Fitting a nanobody to a helix and a strand

How can a binder grip a surface where exposed hydrocarbon, bare backbone and charges of both signs lie close together? Oily groups need cover, while any polar group that gives up water needs a new partner. That is the problem posed by our site, a helix, a strand and their connecting loop on an ACT domain-containing protein from Clostridium tunisiense.

Target sequence: MQVNARLSEGIVSFVRIVNYLRRKEIEIKSINMRSSEGSIIYINMDFSDVHSQKYIINNISKLEDVESIEVV

Starting nanobody sequence: QVQLVESGGGLVQAGGSLRLSCAASGIVDVLKYMGWYRQAPGKERELVAGISSGGSKIYYADSVKGRFTISRDNAKNTVYLQMNSLKPEDTAVYYCAANYTPRSVFAYWGQGTQVTVSS

Every structure and binding effect here is a computational model's plausible guess, and none has been measured. Residues are numbered sequentially along each chain, without an antibody numbering scheme.

At the start, the nanobody's CDR1 loop faces the target helix around K54 and I57, while its CDR3 loop follows the target from E64 to V71. Each round mutates the running best, initially the starting nanobody, and is compared with it. Mutations always refer to the binder.

Round 1. Do Y100F, T101K and Y108E together reduce binding? Prediction: Yes, they reduce it, and the model cannot place the variant reliably. In CDR3, Y100 normally covers target I57 and I69, T101 hydrogen-bonds to the target's E67 backbone, and Y108 rests on target E70. Losing a hydroxyl, inserting a long cation or bringing two acids together could each be costly.

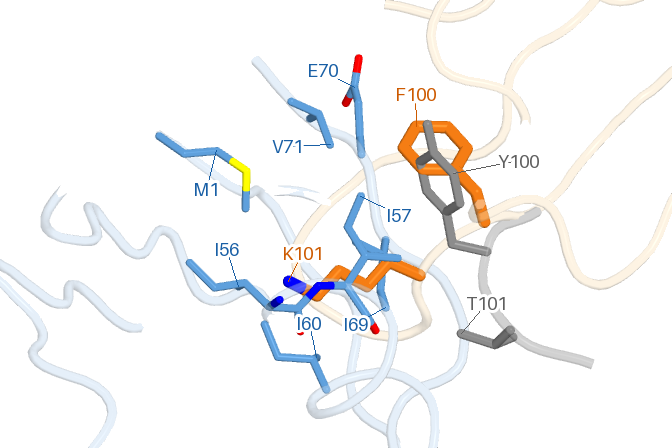
T101K and Y100F overlaid on the earlier pose near target I57, I69 and V71, with old side chains gray, new ones orange and target residues blue. The close-ups each come from a single predicted structure, whose polar contacts are dashed; only those that persist from model to model count as bonds in the text.

Round 2. Would Y108P disrupt binding? Prediction: Yes, binding is disrupted, and no dependable pose emerges. Besides lying against target E70, the tyrosine hydrogen-bonds to the backbone of target V71. Proline has neither its reach nor its hydroxyl, which probably leaves this end of the strand unsecured.

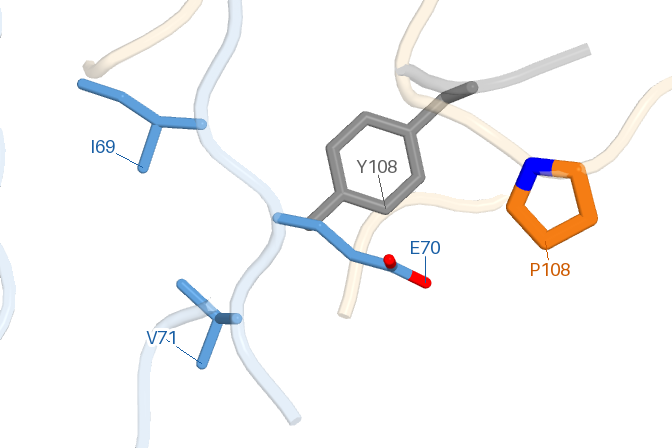
Y108P overlaid on the earlier pose beside target I69, E70 and V71.

Round 3. Do V30L, T101V and R103K make the binder stick better? Prediction: No, binding stays roughly where it is. In CDR1, leucine covers target K54 and I57 as valine does. V101 keeps some packing but lacks threonine's hydrogen bond, while K103 preserves arginine's bonds to the backbone of target E64 and V66. These similar replacements seem tolerated, but the starting design remains the running best.

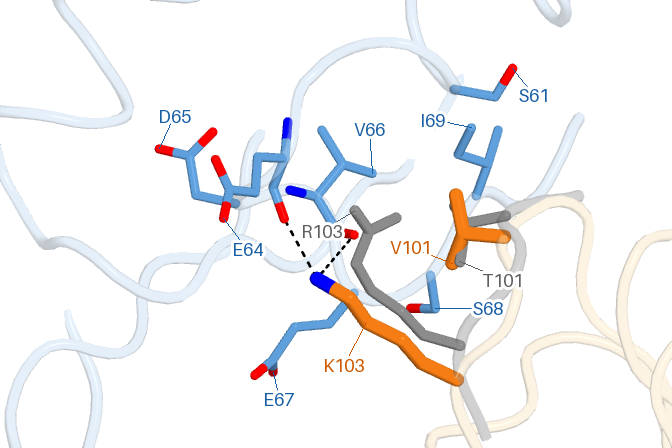
T101V and R103K beside target S61, E64, V66, E67 and I69.

Round 4. Do R103Q, V105F and Y108I reduce binding? Prediction: Yes, they reduce it, leaving the binding position uncertain. Glutamine removes a positive charge beside target E64, phenylalanine adds bulk where V105 meets target E67, and isoleucine cannot supply tyrosine's hydrogen bond to target V71. Any of these could be responsible.

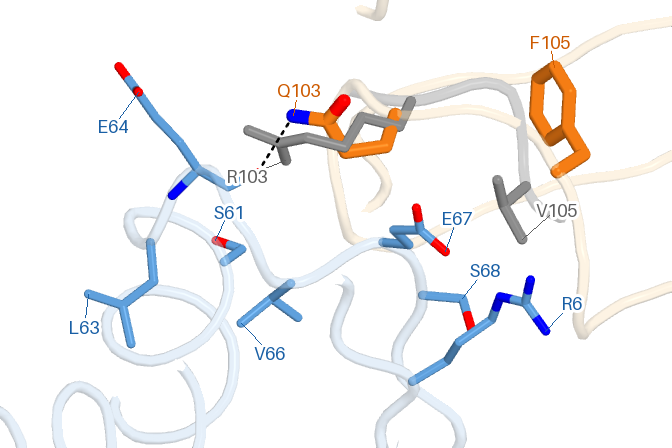
R103Q and V105F near target R6, E64, V66 and E67.

Round 5. Would Y100E disrupt binding? Prediction: Yes, it is disrupted, with no convincing complex. The binder's tyrosine spans target I57 in the helix and I69 in the strand. These isoleucines offer nothing to compensate a carboxylate for losing water, so glutamate is probably a poor substitute for the ring.

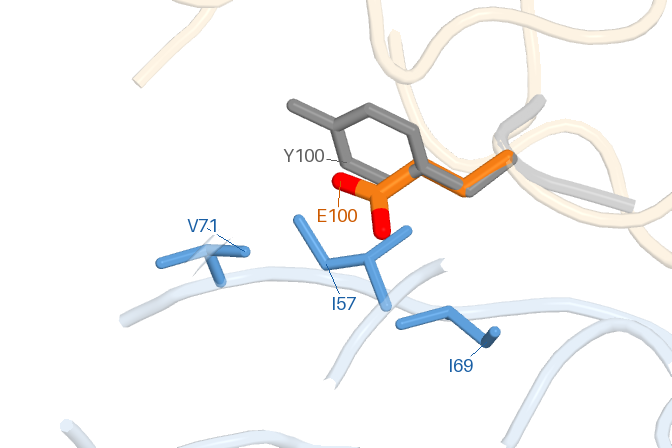
Y100E overlaid on the earlier pose by target I57, I69 and V71.

Round 6. Does combining D29E, V30L and N99K help the binder stick? Prediction: No, it makes binding worse, and the pose is unresolved. Binder D29 ordinarily forms a salt bridge with target K54, and N99 hydrogen-bonds to the backbone of target E67 and I69. Since round 3 tolerates V30L, suspicion falls on the longer acid or the lysine, without separating them.

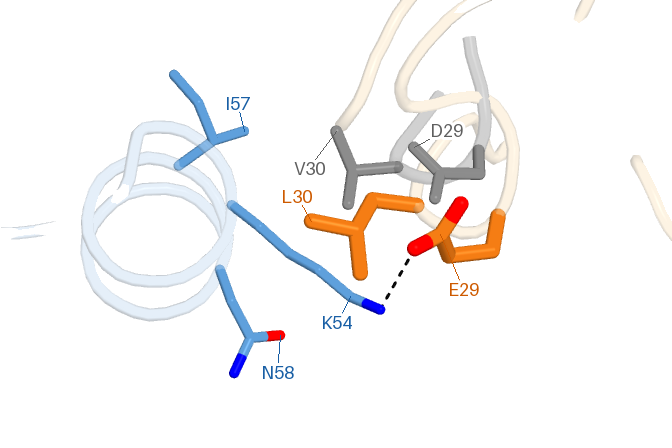
V30L and D29E near target K54, I57 and N58.

Round 7. Do V30L and R103K reduce binding? Prediction: No, binding holds, and the running best is unchanged. L30 retains valine's helix contacts, and K103 forms a salt bridge with target E64 but drops arginine's bond to target V66. Binder I27 settles against the helix, while binder K32 loses its hydrogen bond to target N58. Gains and losses may simply cancel.

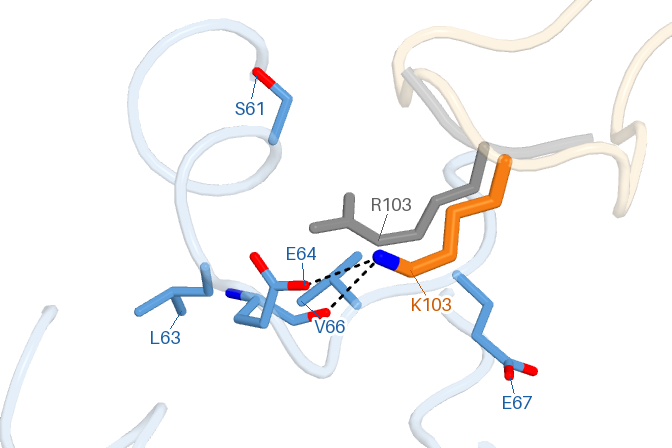
R103K beside target E64, V66 and E67.

Round 8. Would D29R disrupt binding? Prediction: Yes, binding is disrupted, and the nanobody finds no clear seat. This CDR1 aspartate pairs with target K54. Arginine would put one positive charge beside another, so the likely cause is an attraction turned into repulsion.

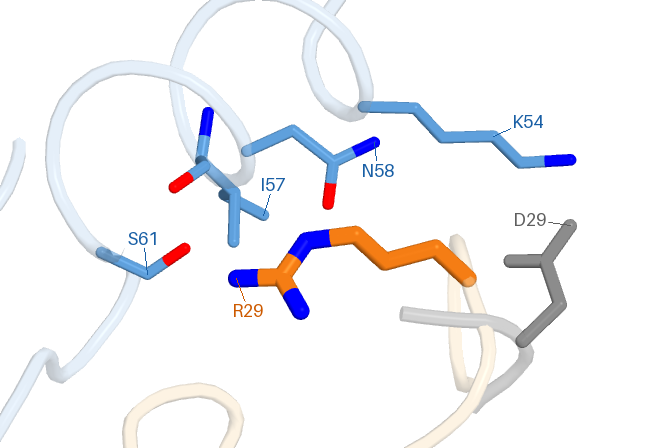
D29R overlaid on the earlier pose near target K54, I57 and N58.

Round 9. Do I27H and N99K strengthen the binder's hold? Prediction: No, they weaken it, and no trustworthy arrangement appears. In CDR1, I27 only grazes target Q53, I57 and V71, and histidine makes it more polar. Lysine replaces the compact amide that bonds to the target strand. N99K now features in two setbacks, though neither isolates it.

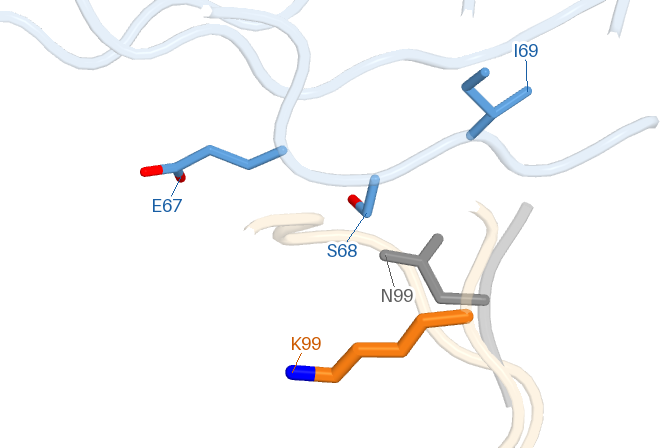
N99K overlaid on the earlier pose along target E67, S68 and I69.

Round 10. Does A107P reduce binding? Prediction: No, it increases it, giving a new running best. Alanine in CDR3 scarcely reaches the target strand, whereas proline rests against target S68, although binder N99 loses its bond to target I69. Proline also restricts the backbone, so it may hold the loop in a shape suited to binding.

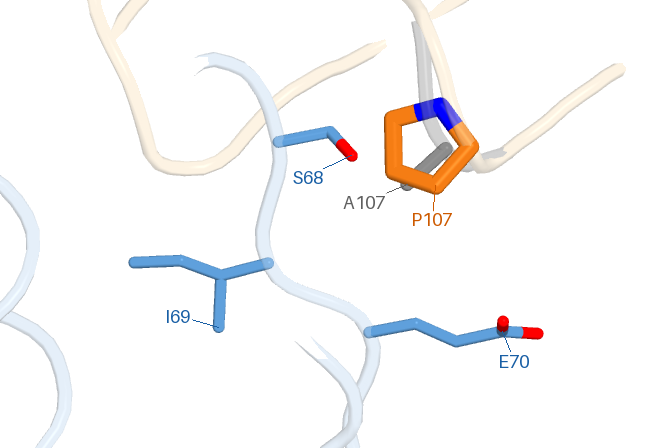
A107P beside target S68, I69 and E70.

Round 11. Would V30L, L31I and T101V disrupt binding? Prediction: No, binding looks undisturbed, and the running best stays. L30 keeps target K54 and I57 but slips off N58, and binder position 31 makes no lasting contact either way. V101 again gives up the bond to target E67. Extra packing by binder I27 and P107 may compensate.

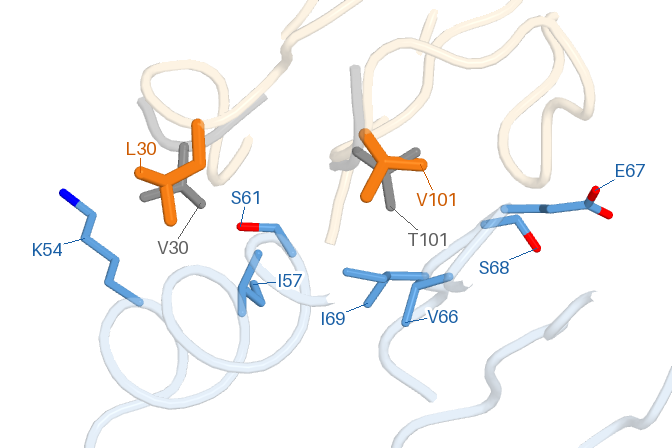
T101V and V30L near target K54, I57, V66, E67 and I69.

Round 12. Do V30L and P107G make the binder stick better? Prediction: No, they make binding far worse, with no settled pose. The leucine, facing the target helix, is tolerated in round 11, which makes glycine the likelier cause. It removes the ring lying on target S68 and may leave CDR3 too flexible.

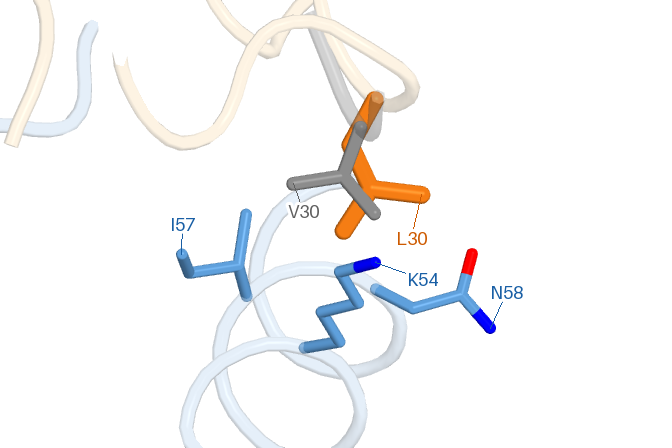
V30L beside target K54, I57 and N58.

Round 13. Do I27L, R103V and V105D reduce binding? Prediction: Yes, sharply, and the model cannot locate the binder with confidence. I27L reshapes a marginal helix contact. R103V removes the cation that bonds to the target's E64 backbone, and V105D puts an acid where valine touches target R6 and E67. A more negative CDR3 plausibly suits these glutamates poorly, though the mutations are not separated.

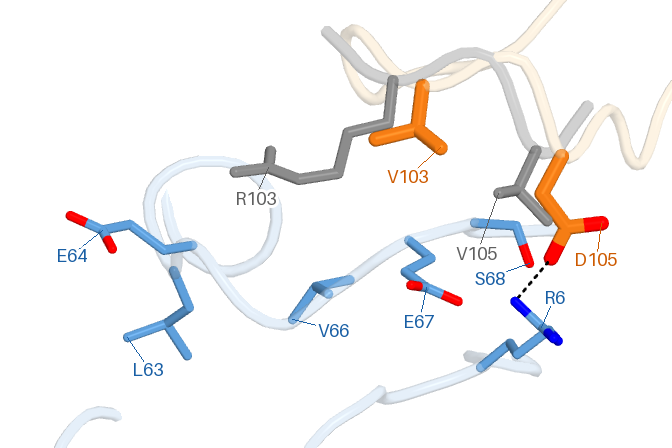
V105D and R103V near target R6, E64 and E67.

Round 14. Would Y108T disrupt binding? Prediction: Yes, severely, leaving no credible pose. Threonine retains a hydroxyl, but is probably too short to cover target E70 and reach the backbone of target V71. Together with round 2, this suggests that the size and reach of tyrosine matter.

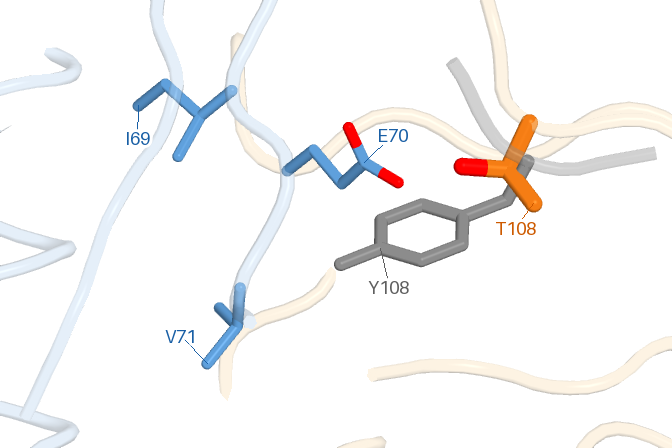
Y108T beside target I69, E70 and V71.

Round 15. Does pairing P102S with R103K tighten the binder's grip? Prediction: Yes, it improves binding, and both join the running best. P102 only brushes target S61, and serine makes no persistent contact. Lysine keeps arginine's bond to the target's E64 backbone and adds a salt bridge to that residue, while binder K32 switches from target N58 to S61. Earlier combinations containing R103K show no gain, so serine may help by letting CDR3 adjust, but neither mutation is tested alone.

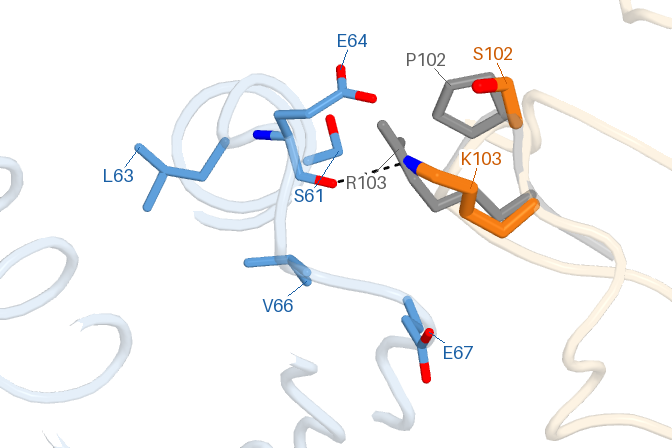
R103K and P102S near target S61, E64 and E67.

Round 16. Do Y100E and Y108K reduce binding? Prediction: Yes, greatly, and the complex is poorly defined. Charges replace both the ring covering target I57 and I69 and the ring lying on target E70. Lysine could in principle pair with that glutamate, but any such benefit fails to offset the combined change.

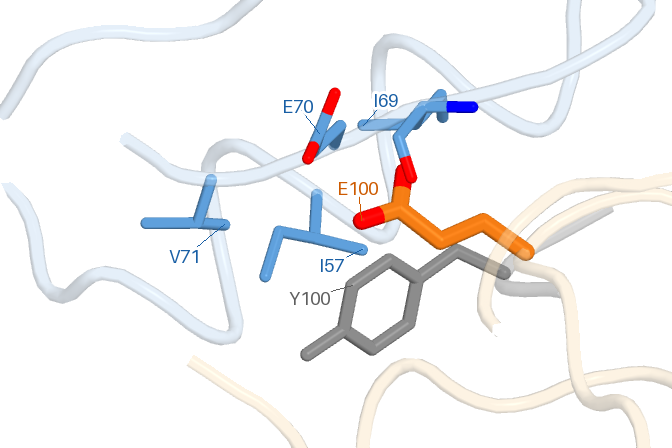
Y100E overlaid on the earlier pose near target I57, I69, E70 and V71.

Round 17. Would V30L, Y33L and S104G disrupt binding? Prediction: No, they enhance it, and all three are carried forward. L30 covers target K54, I57 and N58 just as valine does, and binder positions 33 and 104 have no stable target contact before or after. Binder I27 gains contact with target K54, while K103 loses its backbone bond and T101 leaves target S68. These contacts do not explain the gain, which might come from loop shape.

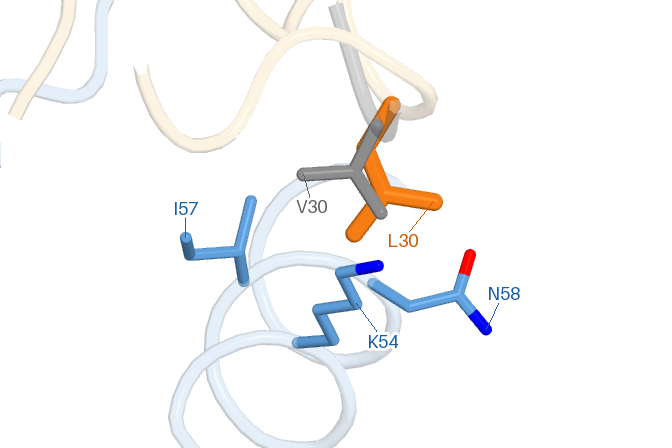
V30L against target K54, I57 and N58.

Round 18. Does K103H make the binder stick better? Prediction: No, it makes binding far worse. Histidine touches target E64 and bonds to its backbone, but lysine's salt bridge and packing on target E67 disappear. Binder V105 trades its packing on E67 for a backbone hydrogen bond, and N99 leaves target S68. Shorter and mostly uncharged, histidine probably serves this acidic patch less well than lysine or arginine.

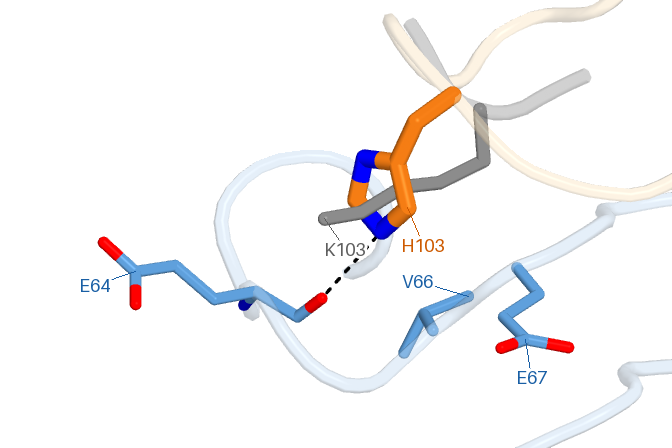
K103H beside target E64, V66 and E67.

The best design overall comes from round 17 and carries V30L, Y33L, P102S, R103K, S104G and A107P. It is predicted to bind far better than the start, with moderate confidence in the modelled interface.

Final nanobody sequence: QVQLVESGGGLVQAGGSLRLSCAASGIVDLLKLMGWYRQAPGKERELVAGISSGGSKIYYADSVKGRFTISRDNAKNTVYLQMNSLKPEDTAVYYCAANYTSKGVFPYWGQGTQVTVSS

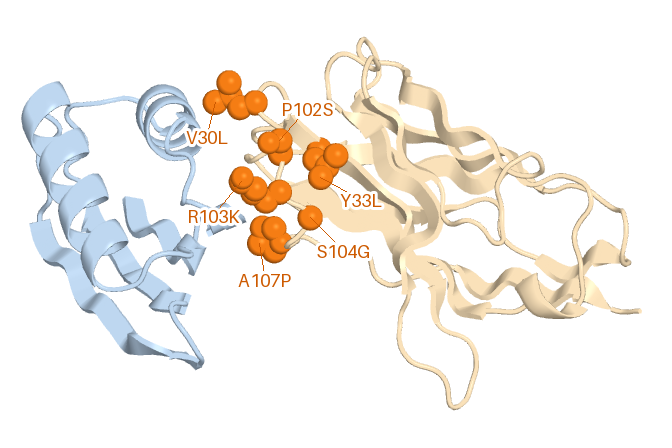
The whole final complex, with the target pale blue, the binder pale orange and side chains that differ from the start as orange spheres.

So what does this target want? Along its helix, the predictions favor an acid at binder position 29 facing target K54, with valine or leucine at 30 and isoleucine at 27 packing nearby. They favor tyrosine at 100 over target I57 and I69, and another at 108 reaching target E70 and V71.

Along the strand and loop, they favor proline at binder position 107 and a long, positive side chain at 103 near target E64 and E67. Threonine or valine both fit at 101. Asparagine at 99 and valine at 105 look worth keeping, although their replacements are only tested in combinations.

The predictions argue against reversing the charge at 29, putting an acid at 100, shortening the side chain at 108 or using histidine at 103, and probably against glycine at 107.